Side-chain substitutions in a minibinder against a Streptomyces DUF4232 protein

The target was a DUF4232 domain-containing protein from Streptomyces.

Target sequence: MKFAIKEVKSPINHALITATNTGSKPCRIYRYPALRLSENSQSETARLGPSQPQAVVTLDRGATAYAGLITASVDRNSQNKVTTSSIGLSLHGPDAGDSSTENGVDVTVPGGSLYVEDDNAQVTFWQDNVSDALAW

Starting binder sequence: GEKRSYAAVDFASAEAAKEAAAAVQKDAGLSKYVLGTISSRPHRVPVRGLTESEGKLLSELAKKVKDPKEAAEILKKFLEKLEKENQ

The two are predicted to dock like this:
């Protein structure tokens, strides 16, 4: 599985996270990415429960899943504003509360700078298309 | 109360959801609350700035309304009230 993140111009305060199945067989990608947005993060980024799709996303060989990261709140009331050059990402297992069987990875931010409100940021569940990931 | 973030509002139909999202997106003062609709759940509209309880309440009201324009007015009226409170 190969991961990437990029800040998007529209909508504002969003980044797109991708997970591509680089293996030779179909796989399932569960729930949402478990994110650590800075070295000082005390908890994973909050998930957007209503973004959960009706079915688990299955990725054929070479297919990509998408998650939207809302990097800042509408009202800009954060007490923990940081700029980061990478994010920690790990996957969930099929059951709630399961940890990934793989250790987390660091995903480099292109350009080396992503502004986040660590206390306000939220992440969608994995989607099978970009539009649904960025609709939040 | 609850934190304000994103919530979902469920409508009686995909047509009602599209009408409500479009009505909000066309209103310059309210367009920031709705970025689009969801293809995987076409009767559901993500709405920024709501609490989870508000999303549930609006969903219960919107699901009872078959006419897309009336359903859209439910969402617009709530967001107009929310926008006024934020000023």

All structures and outcomes described here were computational predictions, assessed at the binding interface, and none was measured.

Swapped into the starting design, P46->W impaired predicted binding. P46, in the binder's second strand, had rested against target A135 and W136, whereas the tryptophan variant could not be placed reliably on the target. A compact proline ring probably fitted a space too tight for an indole. The starting design remained the current lead.

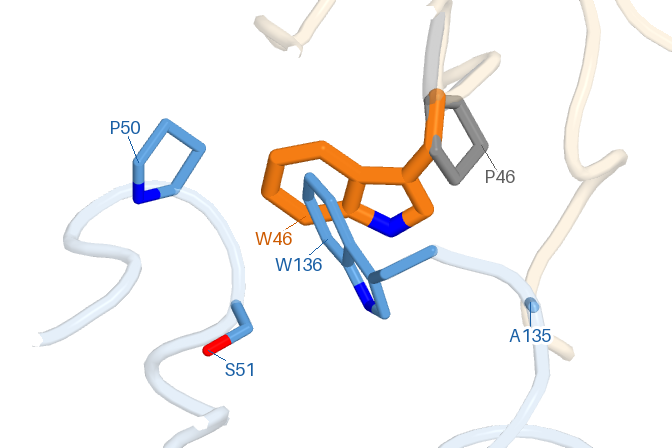
P46->W laid onto the earlier design's pose, with the old side chain in gray, the new one in orange, and target P50, S51, A135 and W136 in blue. The close-ups each come from a single predicted structure, whose polar contacts are dashed; the description keeps to bonds found in a majority of the models.

Under R44->I, the modelled interface became far stronger. R44, also in the binder's second strand, had donated a hydrogen bond to the backbone of target P50. Isoleucine made no consistent contact with the target, but binder R41 took over the bond to P50. The gain may therefore have been indirect: a beta-branched side chain suits a strand, and removing one arginine may have freed the site for another. This variant became the current lead.

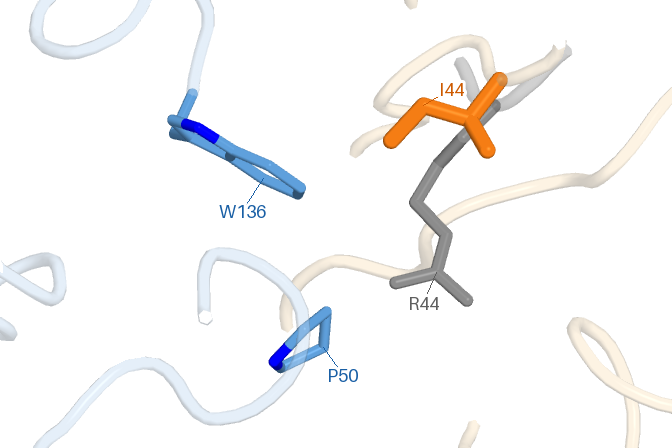
R44->I, shown with target P50 and W136.

What A7->Q did was reduce predicted binding. In the binder's first strand, alanine and glutamine alike only grazed target P50 and W136, so the contacts did not explain the loss. The substitution was set aside.

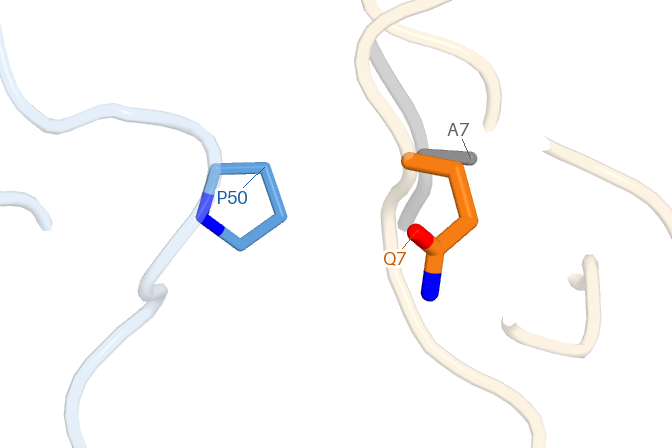
A7->Q, shown with target P50.

Introduced into the current lead, L35->K severely impaired predicted binding. From a binder loop, L35 had nestled against target P11 and A135, and with lysine there the model found no dependable arrangement of the complex. Both target side chains are nonpolar, so a lysine pressed against them would probably lose water around its charge without gaining a partner. Leucine was kept.

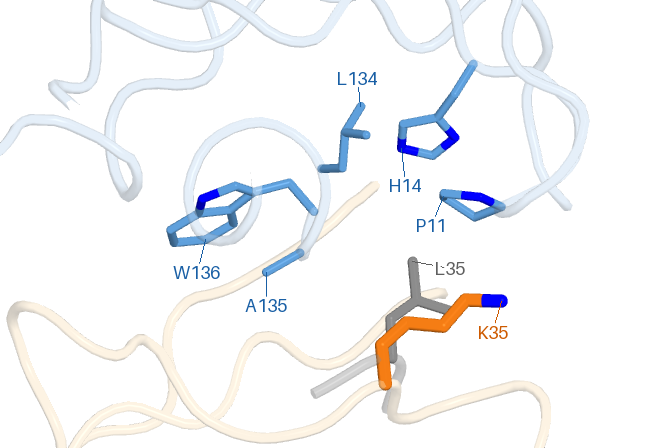
L35->K among target P11, H14, L134, A135 and W136.

With P46->I, the computed interface became far weaker. Proline's fit against target A135 and W136 gave way to an uncertain placement of the binder. Isoleucine is hydrophobic and usually comfortable in a strand, which suggested that this site depended more on proline's compact shape or restricted backbone than on nonpolar character alone. The current lead was unchanged.

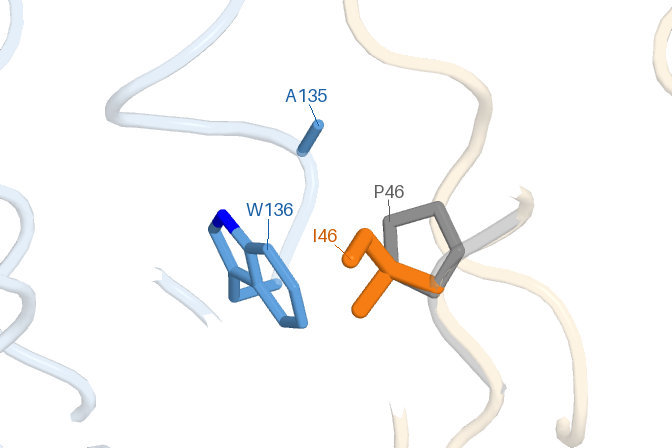
P46->I superimposed on the earlier design's pose, beside target A135 and W136.

The effect of I44->M was a large drop in predicted binding. Methionine lay against target W136, where the binder's isoleucine had made no lasting contact, so the contacts alone pointed the opposite way. One possible reading was that flexible, unbranched methionine supported the second strand less well than isoleucine, and that reaching the target did not repay this cost. Isoleucine stayed.

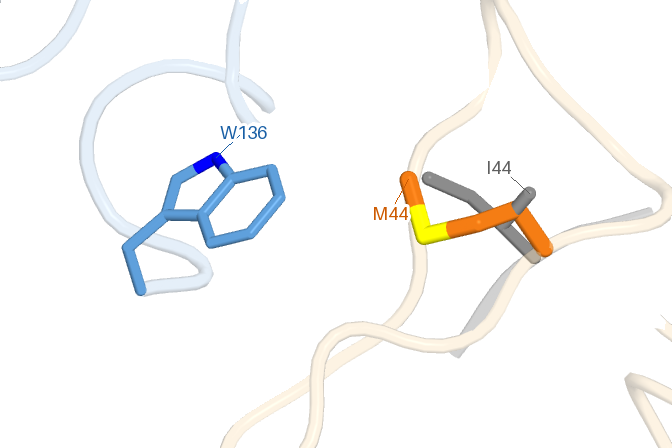
I44->M, shown with target W136.

Placed in the current lead, R4->H greatly impaired predicted binding. R4, in the loop before the binder's first strand, had formed a hydrogen bond through its backbone to target R76. Histidine merely brushed target D75, the binder shifted on the target, and binder S5 lost its hydrogen bond to target Q122. Since histidine offers the same backbone groups, the arginine side chain may have mattered by keeping this stretch of chain in position. The variant was dropped.

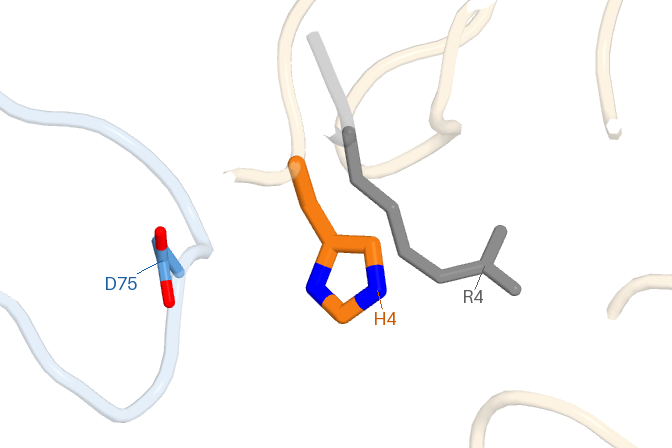
R4->H, shown with target D75.

Under Y6->W, the modelled interface became weaker. Y6 had projected from the binder's first strand onto a hydrophobic patch formed by target L48, I70 and W136. Tryptophan held on to L48 and W136 but lost I70. Its larger, fused ring system probably could not settle across the patch as a six-membered ring did, so added nonpolar surface brought a poorer fit. The substitution was not carried forward.

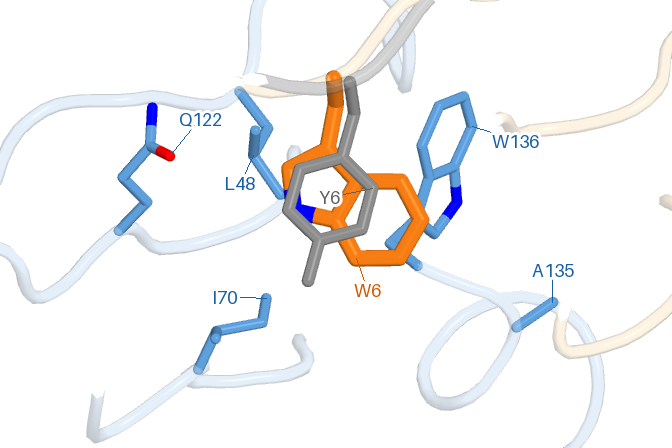
Y6->W among target L48, I70, Q122, A135 and W136.

What T37->S did was sharply reduce predicted binding. This binder loop residue had only skimmed target D132 and A135, and serine did the same while also skimming S131. Elsewhere, binder Y6 gained contact with target Q122 and binder R48 with target W136, but binder L35 lost its contact with target A135. Threonine's extra methyl group may have helped shape the loop that presented L35, although these mixed changes did not clearly account for so large a loss. Threonine was retained.

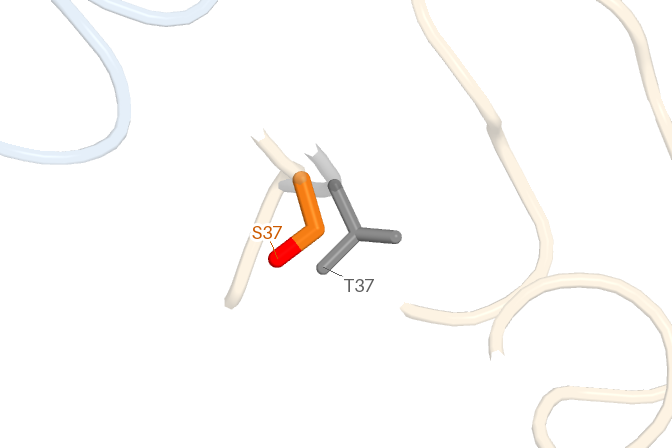
T37->S, with no target residue near enough to be drawn.

Swapped into the current lead, A8->F strongly impaired predicted binding. A8, in the binder's first strand, had sat against target W136 in that design, and the phenylalanine variant had no well-defined binding position. Where a methyl group already reaches the target, a benzyl group is likely to push the two surfaces apart. Alanine stayed.

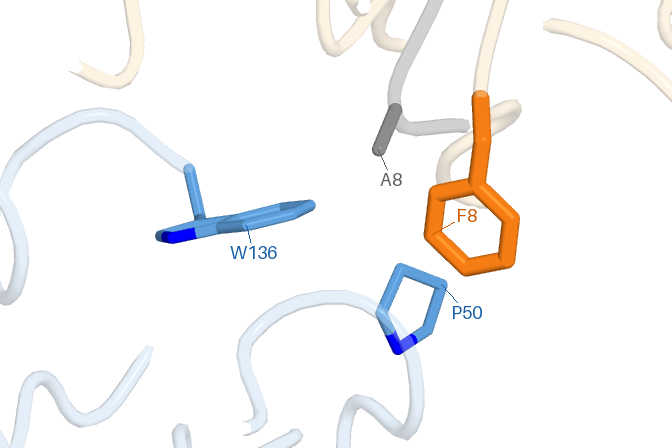
A8->F, shown with target P50 and W136.

Under P46->L, the computed interface became much weaker. Once again, replacing the binder proline that met target A135 and W136 left the complex poorly defined. Leucine branches farther from the backbone than isoleucine, so beta-branching was unlikely to be the shared problem. Tryptophan, isoleucine and leucine all added bulk and removed proline's backbone constraint, and these variants could not separate the two effects. Proline was kept.

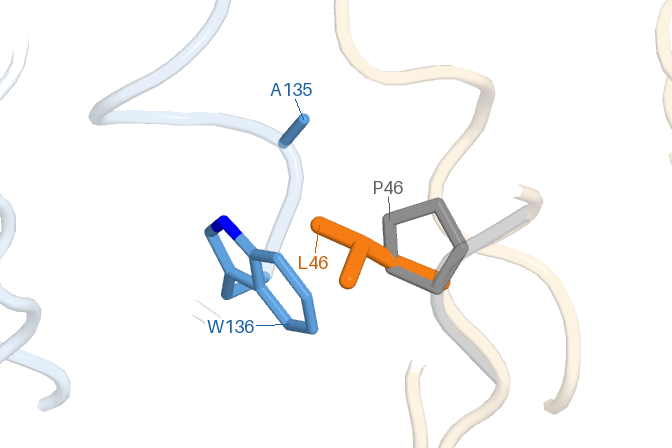
P46->L laid onto the earlier design's pose, beside target A135 and W136.

The effect of R41->E was to cut predicted binding steeply. From a binder loop, R41 had donated hydrogen bonds to the backbone of target P50 and Q52 while lying along Q54. The glutamate variant could not be positioned with any certainty. Backbone carbonyl oxygens need donors, and a shorter, negatively charged side chain that only accepts hydrogen bonds was presumably a poor partner for them. The current lead stood.

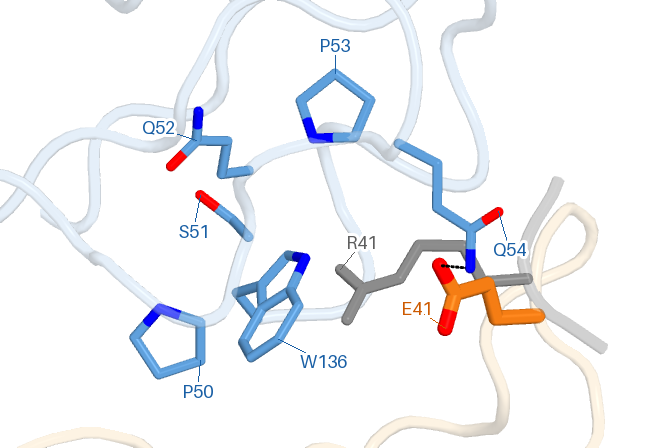
R41->E beside target P50, S51, Q52, P53, Q54 and W136.

Introduced into the current lead, R41->N also severely impaired predicted binding. The binder's asparagine made only glancing contact with target Q54, and the hydrogen bonds to target P50 and Q52 were gone. Asparagine is neutral and can donate hydrogen bonds, so avoiding a negative charge was apparently not enough. The site seemed to need arginine's reach and its broad, positively charged guanidinium group. Arginine was retained.

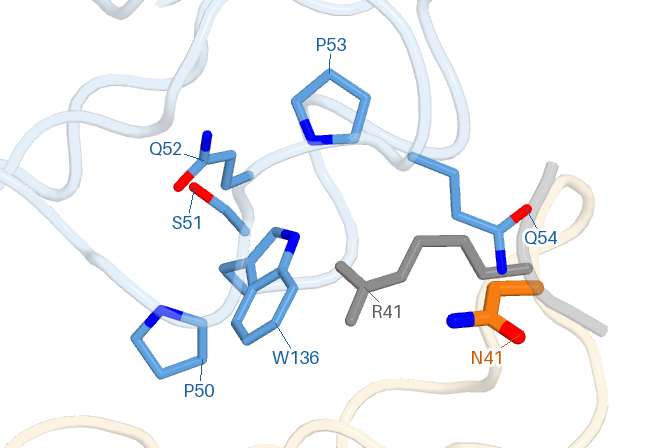
R41->N beside the target stretch from P50 to Q54, with target W136.

With I44->Q, the modelled interface became far weaker. Isoleucine had held no persistent contact with the target, yet glutamine in its place left the binder's placement unresolved. Arginine, methionine and glutamine differ in charge and polarity, but all are flexible and lack a beta branch, and all fared much worse here. That pattern supported the inference that isoleucine steadied the binder's second strand. It stayed in the current lead.

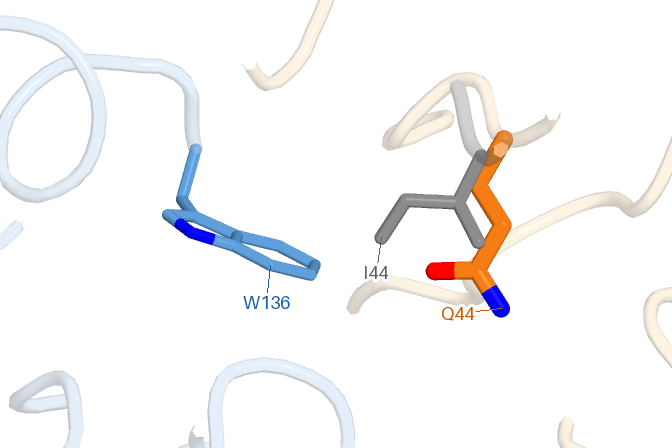
I44->Q, shown with target W136.

What Y6->F did was boost predicted binding. In the binder's first strand, phenylalanine preserved tyrosine's contacts with target L48, I70 and W136 and also met Q122. Removing the hydroxyl may have let the ring sit more snugly, or spared the cost of burying a polar group near a hydrophobic patch. Together with the tryptophan result, this pointed to a preference for a small, nonpolar aromatic ring. The variant became the current lead, carrying Y6->F + R44->I.

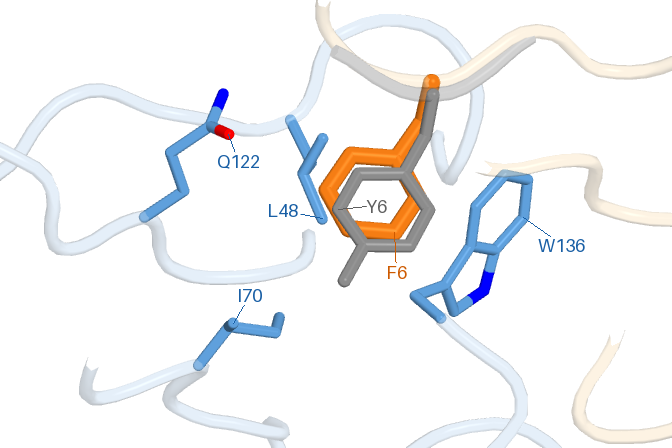
Y6->F among target L48, I70, Q122 and W136.

Swapped into this current lead, A7->Q boosted predicted binding. As before, both side chains at this first-strand position only brushed target P50 and W136, and this time binder F6 lost its contact with target Q122, so the contacts did not explain the gain. The same substitution had been unfavorable beside Y6, and the two backgrounds differed only at that neighbor. Its computed effect thus appeared to depend on context. The variant became the current lead.

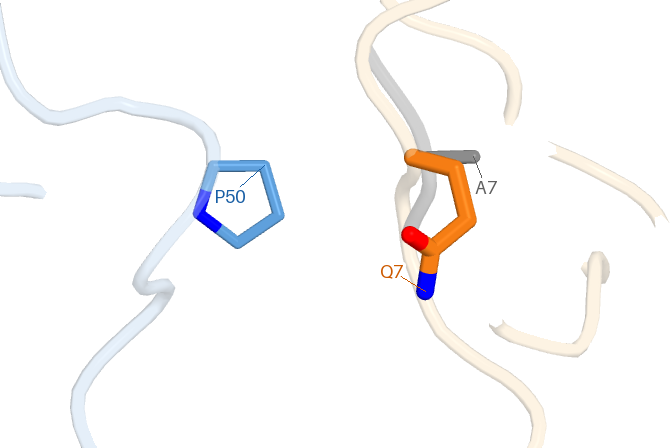
A7->Q, shown with target P50.

The best design overall carried Y6->F + A7->Q + R44->I. It was predicted to bind far better than the starting design, and its interface was modelled with confidence.

Final binder sequence: GEKRSFQAVDFASAEAAKEAAAAVQKDAGLSKYVLGTISSRPHIVPVRGLTESEGKLLSELAKKVKDPKEAAEILKKFLEKLEKENQ

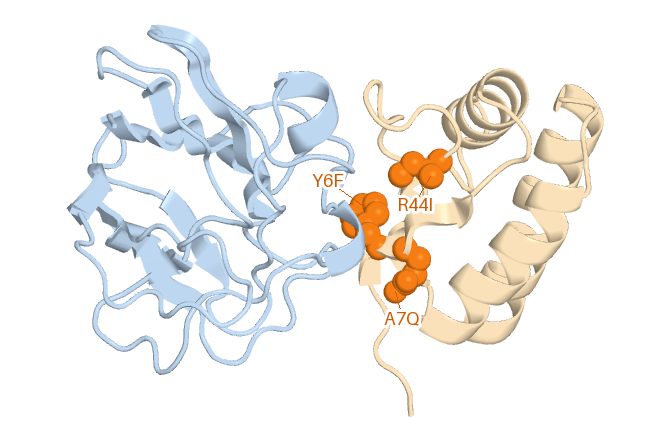
The whole final complex, with the target in pale blue, the binder in pale orange, and the side chains that differ from the start as orange spheres.

The predictions favored a binder that covered the nonpolar surface around target W136 with closely fitted side chains. Binder position 6 did best with phenylalanine against target L48, I70 and W136, position 46 with proline against target A135 and W136, and position 35 with leucine against target P11 and A135. Binder position 44 favored beta-branched isoleucine, which rested on target W136 in the final model, although its advantage had appeared before that contact did.

Around this surface, the predictions favored well-placed hydrogen bonds, notably from a long arginine at binder position 41 to the backbone of target P50 and Q52. In the final model, binder S39 and S40 also bonded to target D132, S39 to target N129, and S5 to target Q122, while binder I38 lay against target D132 and W136. Those serines and I38 were never varied, so their preferences remained untested.

The predictions disfavored extra bulk at binder positions 6, 8 and 46, a charged residue at 35, shorter or acidic side chains at 41, and flexible ones at 44. They also favored keeping binder R4 and T37, whose side chains may have helped position their neighbors, and they favored glutamine at position 7 beside F6 but not beside Y6.